The binder covered a surface of RimI, the bacterial acetylase of ribosomal protein S18, formed by a helix near the start of the chain, the loop and helical turn that follow it, and a loop near the C-terminus. This surface mixes aromatic and aliphatic side chains with many charged ones. All structures and effects on binding described here were a model's predictions, and none was measured.

Target sequence: MQITYRLMTIEDYEEAYDLWIKCGNGLNDKDDSREGIEKYLKRNPTTSFVAVCEGKVVGVILCGHDGRRGIIQHACVSPDHRREGIGAKIVELALDALKAEGINKVLLVAFKKNEGGNAFWESQGFTLRDDLNYRNKALAEMVRIDPDYVKE

Starting binder: MRYDEDSPEDRRRFYLRALYFFLRHYPDLPREEALARLRRLLRSYAGDDEAAIEAMAREVYQAVEEGREPPGYVER

Co-folded model of the target and the binder:
């Protein structure tokens, strides 16, 4: 199958959202709304990519930076197209774009339970930092869309 | 609350909720266009099960029209 790669634009939102649901990405009703993603892409116009197969988006990486650190916000490949090198390619494109903007380090977070995703990130050279605490603070009310998992 | 990704019931509820939030960003879409977008997205969930696709699309559309946010989990 022929896979083509290009920059993500807001016209890809419906298909990207579909993939994020299937991949179990963390989602909320503000940052991951169409308006929230459009704002992100306007701020970060050169570092997000899609993979297209037969006119359909089968891979997406939402990526940006703050002038210092790159951040991969959402990355996912359709379960139906795994083992086709799509994940590695969209990561490569995003990292190359970040390097072109002078960014020296990229970070991401992934759910601990996502064993396949974590194995993939290790294979791509993303080193786990287990000596840091992740902390966040909500600046607005947001509704979490992705389901809650019960800790076992 | 526990989400079981292998449970068809839990997956259905998640899709209904996720598509509810998707659709509410298009408040001015005509009904038929809104349903067409929902059907397109529901193919990822239901494949070629046209009856399930139609039923879920209508359920999401009605939830948005009525402002009824689908729950993330079944309450027990």
């Amino acid at each position: 199958m022929q896979i083509t790669y290009r920059l993500m634009t807001i016209e890809d939102y419906e298909e990207a959202y579909d993939l994020w649901i299937k991949c179990g990405n963390g989602l909320n009703d503000k940052d991951d709304s169409r308006e929230g993603i459009e704002k992100y892409l306007k701020r970060n116009p050169t570092t997000s990519f899609v993979a297209v197969c037969e006119g359909k988006v089968v891979g997406v990486i939402l990526c940006g930076h703050d002038g210092r650190r790159g951040i991969i916000q959402h990355a996912c490949v359709s379960p139906d197209h795994r083992r086709e090198g799509i994940g590695a390619k969209i990561v490569e494109l995003a990292l190359d774009a970040l390097k072109a903007e002078g960014i020296n380090k990229v970070l991401l977070v992934a759910f601990k339970k996502n064993e396949g995703g974590n194995a993939f990130w290790e294979s791509q050279g993303f080193t786990l930092r287990d000596d840091l605490n992740y902390r966040n603070k909500a600046l607005a009310e947001m509704v979490r869309i992705d389901p809650d998992y019960v800790k076992e | 609350m526990r989400y079981d990704e292998d449970s068809p019931e839990d997956r259905r509820r998640f899709y209904l909720r996720a598509l509810y939030f998707f659709l509410r960003h298009y408040p001015d879409l005509p009904r038929e266009e809104a349903l067409a977008r929902l059907r397109r997205l529901l193919r990822s969930y239901a494949g070629d099960d046209e009856a399930a696709i139609e039923a879920m699309a209508r359920e999401v559309y009605q939830a948005v029209e009525e402002g009824r946010e689908p729950p993330g989990y079944v309450e027990r």

The binder's first helix lay across target Tyr17 and Ile21 and reached Val143 to Pro147. Its second helix faced target Glu14, Asp18 and Lys22. Each replacement below was made in the binder, on the best design so far.

Arg2Asp, Tyr3Phe, Phe22Ile and His25Asn together came out far behind the starting design in the prediction. Binder Arg2 and Tyr3 had rested on the target's C-terminal loop, Phe22 on target Tyr13, Glu14 and Tyr17, and His25 on target Ser33. The model could no longer place the binder reliably. Losing the broad ring at position 22 may have mattered, but the four effects could not be separated.

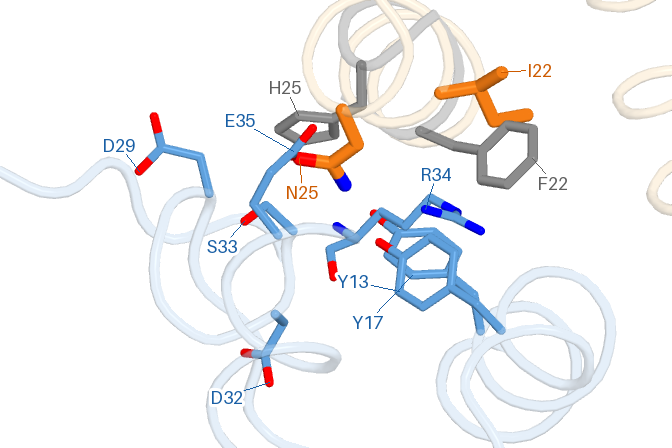
His25Asn and Phe22Ile, overlaid on the earlier pose near target Tyr13, Tyr17 and Ser33, with old side chains in gray, new ones in orange and target residues in blue. Here and below, any dashes link polar atoms that lie close in one sampled model; the discussion ignores those that don't recur across predictions.

Phe22Trp with Arg37Lys also scored far below the start in the model. The binding pose became uncertain. Tryptophan may have been too bulky for the space beside target Tyr13 and Tyr17. Lysine kept the charge with which binder Arg37 had paired with target Glu14, though neither replacement was tested alone.

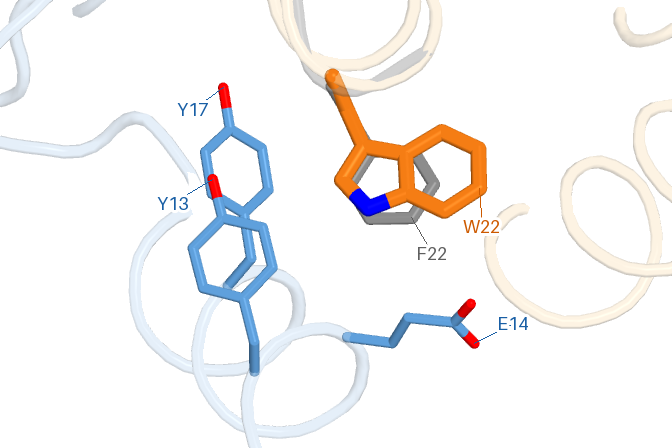
Phe22Trp, overlaid on the earlier pose beside target Tyr13, Glu14 and Tyr17.

A design with Tyr3Phe, His25Met and Tyr73Phe was less likely to bind than the start, by the model. It removed hydroxyls from binder Tyr3, which had lain on target Pro147 and Tyr149, and binder Tyr73, which had only grazed target Asp148. It also put a flexible chain in place of the ring beside target Ser33. No dependable pose emerged to explain the loss.

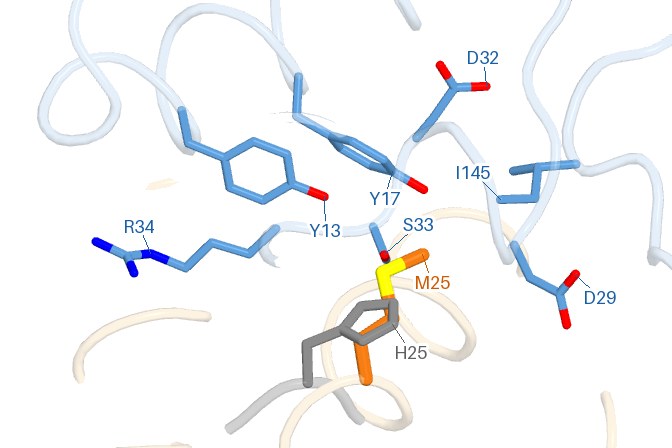
His25Met among target Tyr13, Tyr17, Ser33 and Arg34.

His25Met alone had a negative predicted effect. Exchanging the polar ring against target Ser33, near the end of the binder's first helix, was enough to leave the placement in doubt. In this background, methionine was evidently no adequate substitute.

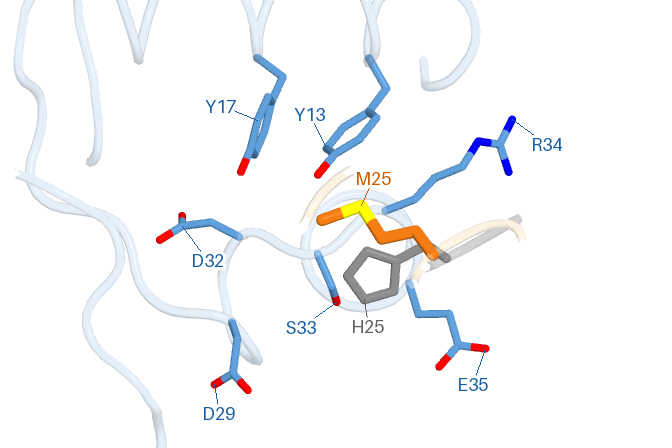
His25Met near target Tyr13, Asp32, Ser33 and Arg34.

Arg17Ala came out behind the start in the prediction. Arg17, in the binder's first helix, had donated a hydrogen bond to the backbone of target Arg144. Alanine has no side-chain donor, and the loss of this tether may be why the model found no settled pose.

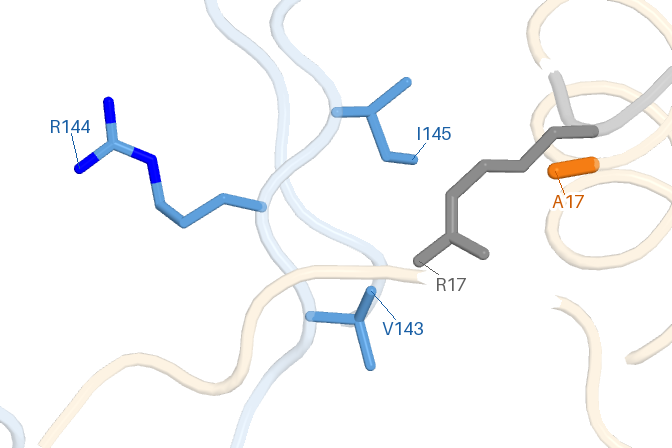
Arg17Ala beside target Val143, Arg144 and Ile145.

With Arg37Phe, the predicted effect was strongly negative. The replacement put a rigid, uncharged ring where the binder's second helix had made a salt bridge to target Glu14, and the pose became unreliable. A ring presumably made a poor neighbour for that carboxylate.

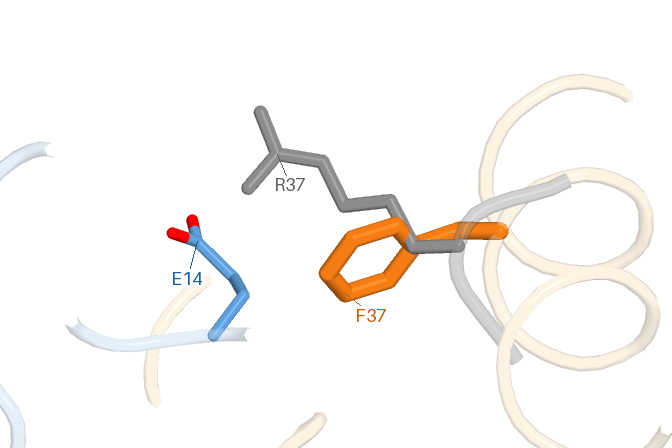
Arg37Phe opposite target Glu14.

The combination of His25Met, Leu41Met, Tyr73Phe and Glu75Tyr scored above the start in the model and became the best design so far. Binder Met25 now touched target Tyr13 and Arg34 as well as Ser33. Met41 lay on target Tyr17 and Asp18, where leucine had met Glu14 and Asp18, and binder Tyr15 gained a hydrogen bond to that same Asp18.

The binder's tail, previously almost unengaged, settled on the target's C-terminal loop. Phe73 lay against target Pro147, Tyr75 against Pro147 and Tyr149, and both made backbone-to-backbone hydrogen bonds with target Asp148. Aromatic rings stack well on proline, and removing Glu75 may have eased repulsion from Asp148. Since Met25 had fared poorly alone, the gain seemed to depend on its companions, though none was isolated.

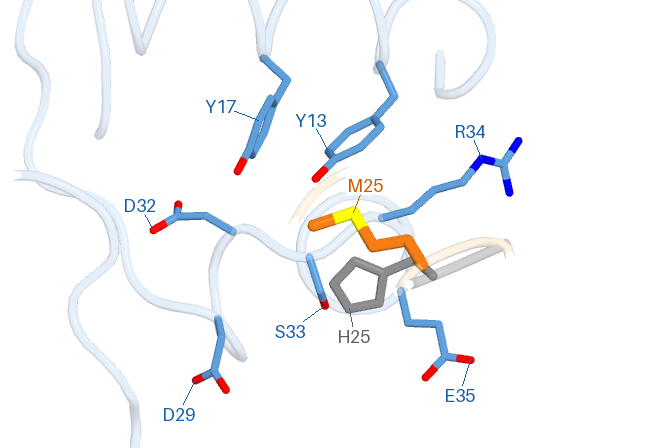
His25Met with target Tyr13, Tyr17, Ser33 and Arg34 around it.

Adding Ser44Leu made the design more likely to bind, by the model, and it was kept. Ser44, in the binder's second helix, had hydrogen-bonded to target Asp18 and touched Lys22. Leucine instead lay against target Glu15 and Asp18, while its backbone hydrogen-bonded to Lys22. Binder Ala18 and Met25 also gained contact with target Tyr17. Covering the carbon portions of charged side chains appeared to be worth more here than serine's hydrogen bond.

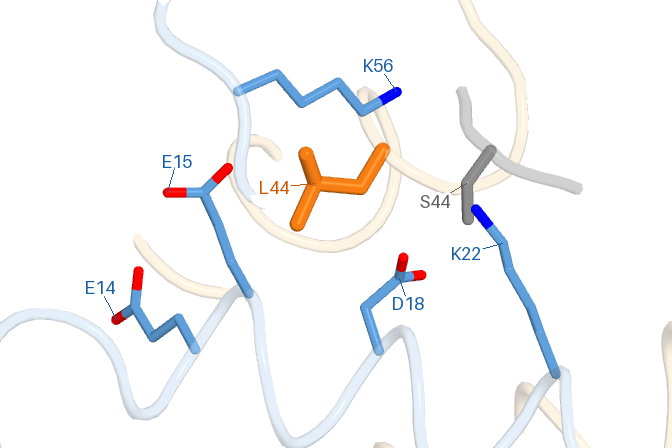
Ser44Leu beside target Glu15, Asp18 and Lys22.

Phe14Leu, Phe22His, Arg24Glu and Tyr26Leu together fell far behind the best design so far in the prediction. Binder Phe14 had spanned target Ile21 and Ile145 to Pro147, Phe22 had covered target Tyr13, Glu14 and Tyr17, and Tyr26 had leaned on target Arg34. Arg24 had no lasting contact. The model lost confidence in the pose, possibly because polar histidine suited the aromatic patch poorly, but any of the four could have contributed.

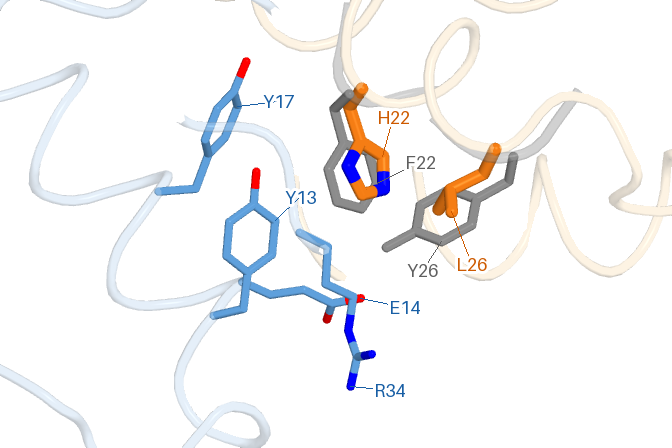
Phe22His and Tyr26Leu, overlaid on the earlier pose near target Tyr13, Glu14, Tyr17 and Arg34.

For Leu44Ser, Phe73Asp and Tyr75Phe, the predicted effect was large and negative. The binder shifted, and Ser44 recovered its hydrogen bond to target Asp18. Both tail positions let go of the target, giving up the packing on Pro147 and the backbone bonds to Asp148, which may have repelled the new aspartate. Binder Tyr3 gained contact with target Tyr149, while binder Ala18 lost target Tyr17.

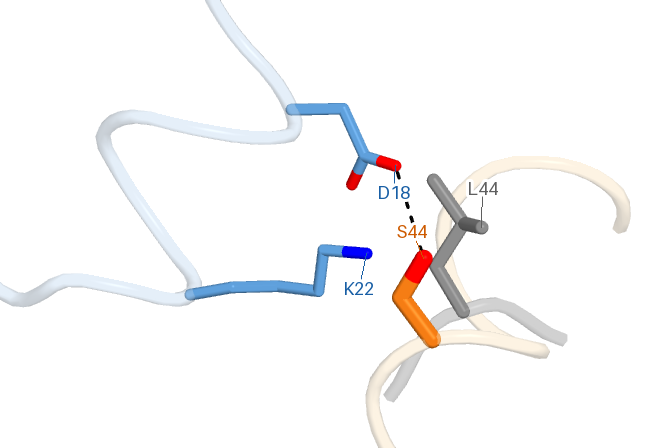
Leu44Ser near target Asp18 and Lys22, with the old binder overlaid on the new pose.

Leu44Asn, Val74Ile and Tyr75Thr left the design much less likely to bind than the best so far, by the model. No pose was trustworthy. Asparagine put a polar group where leucine had covered target Glu15 and Asp18, and threonine removed the ring from target Pro147 and Tyr149. Either seemed a likelier cause than the change at binder Val74, which had only brushed target Asp148 and Val150.

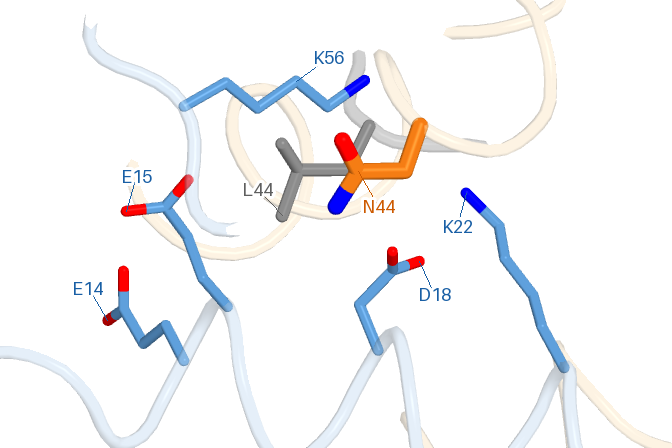
Leu44Asn, overlaid on the earlier pose beside target Glu15, Asp18 and Lys22.

Leu19Met with Arg37Lys came out ahead in the prediction, and both were carried forward. Neither old side chain had held a steady contact in the preceding best design. Met19, in the binder's first helix, now reached target Tyr17, although binder Met41 lost that ring. Lys37 restored the salt bridge to target Glu14. Methionine packs well against aromatic rings, so both new contacts were plausible contributors. The result also cast suspicion on Trp22 in the earlier design containing Lys37.

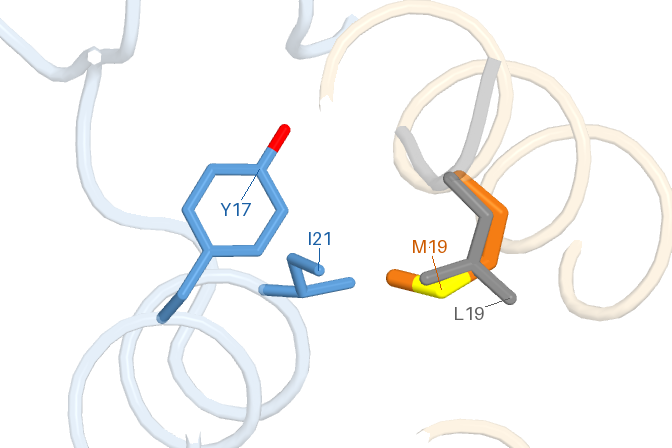
Leu19Met next to target Tyr17 and Ile21.

Tyr3Phe, Phe14Thr and Pro27Leu scored about level with the best design so far in the model and were not kept. Binder residue 3 moved from target Pro147 to Ile21 and Lys22. Thr14 kept only Pro147 from phenylalanine's broad footprint, and position 27 stayed off the target. Binder Asp4 gained a salt bridge to target Arg82, and binder Met41 picked up target Tyr17 and Asp18, so gains and losses may have cancelled.

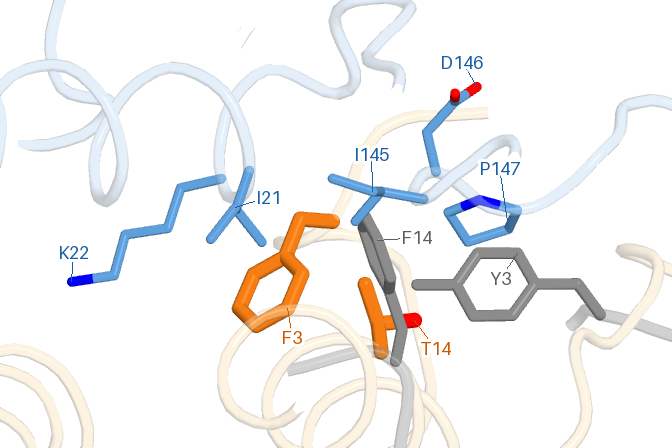
Phe14Thr and Tyr3Phe near target Ile21, Lys22, Ile145 and Pro147.

Ser7Asp, Phe14Thr and Ala52Leu had a positive predicted effect and became the best design so far. Thr14 again touched only target Pro147, and binder Val74 packed on target Asp148. Position 7, in a binder loop, and position 52, in its third helix, made no lasting target contact before or after. The contacts did little to explain the gain, though the large ring at position 14 was evidently dispensable.

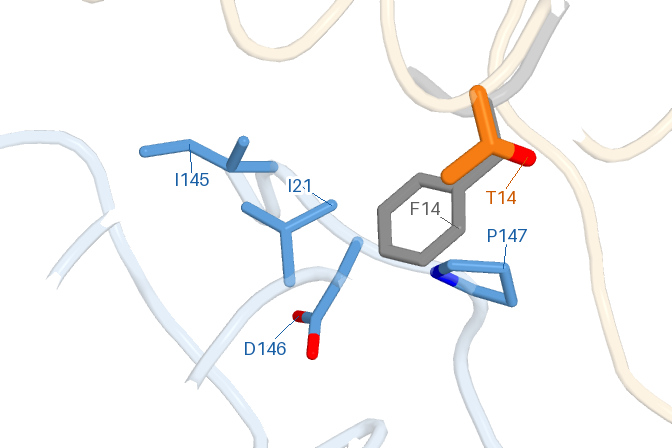
Phe14Thr with target Ile21, Ile145, Asp146 and Pro147.

Arg2Thr with Lys37Met was less likely to bind than that design, by the model. Binder residue 2 was by now clear of the target with either side chain. Met37, similar to lysine in length but uncharged, lost the salt bridge to target Glu14, which was the more probable cause.

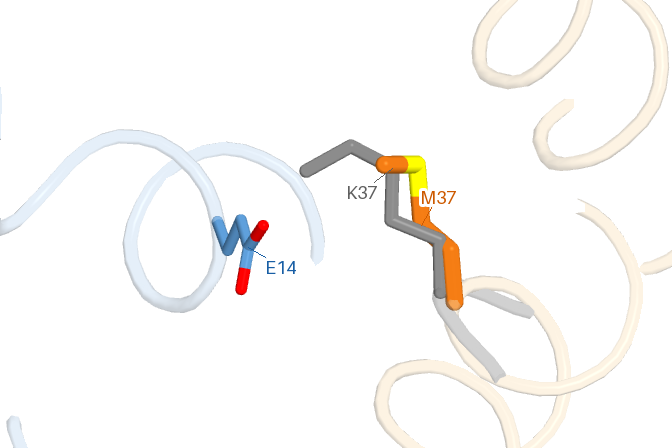
Lys37Met facing target Glu14.

Tyr3Leu and Arg17Glu scored far below the best design so far in the model. Binder Tyr3 had rested on target Pro147, and binder Arg17 had hydrogen-bonded to the backbone of target Arg144 and Ile145. The model could not settle on a pose. Glutamate cannot donate to backbone carbonyls, which fitted the earlier loss with alanine, though Leu3 may have added to the damage.

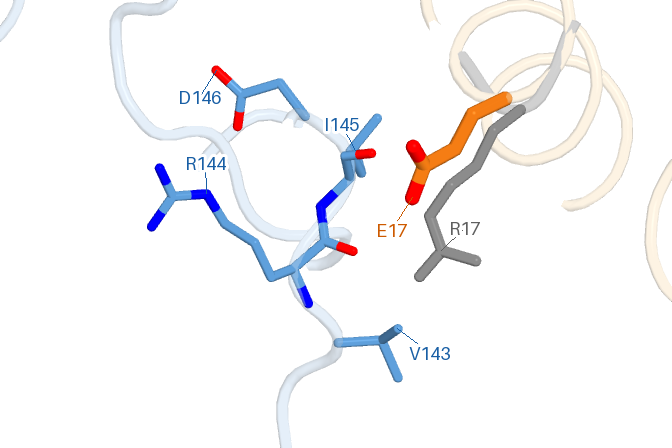
Arg17Glu, overlaid on the earlier pose beside target Val143, Arg144, Ile145 and Asp146.

The best design overall carried Ser7Asp, Phe14Thr, Leu19Met, His25Met, Arg37Lys, Leu41Met, Ser44Leu, Ala52Leu, Tyr73Phe and Glu75Tyr. It came out far ahead of the start in the prediction, with a confidently modelled interface.

Final binder: MRYDEDDPEDRRRTYLRAMYFFLRMYPDLPREEALAKLRRMLRLYAGDDEALIEAMAREVYQAVEEGREPPGFVYR

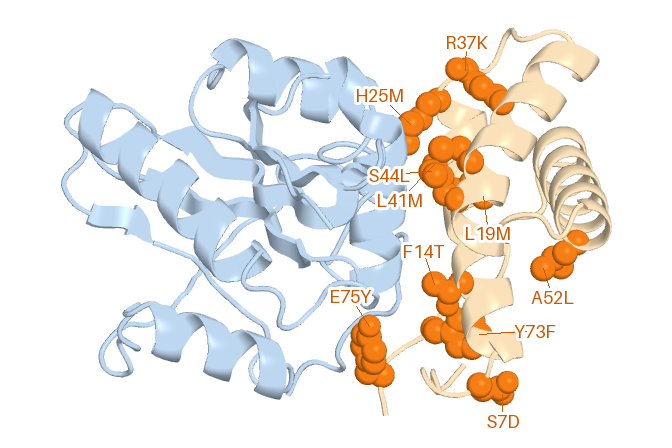
The whole final complex, with the target in pale blue, the binder in pale orange and side chains that differ from the start as orange spheres.

The predictions favored a nonpolar first helix over target Tyr13, Tyr17 and Ile21, built from binder Ala18, Met19, Phe22 and Met25, the last succeeding only alongside other replacements. Binder Tyr15, bonded to target Asp18, and Phe21, against target Asp29, Val143 and Ile145, flanked this patch but were never varied. On the second helix, the model preferred a positive charge at position 37 for target Glu14 and leucine at 44 against target Glu15 and Asp18. The target's C-terminal loop was best matched by binder Arg17 donating to its backbone, and by aromatic residues at 73 and 75 that covered Pro147 while their backbone paired with Asp148. A small threonine sufficed at binder position 14.

The predictions argued against removing binder Arg17 or putting an uncharged residue at 37. Designs that replaced Phe22, or combined a small polar residue at 44 with loss of a tail ring, also fared much worse in the model, although those replacements were only tested in groups.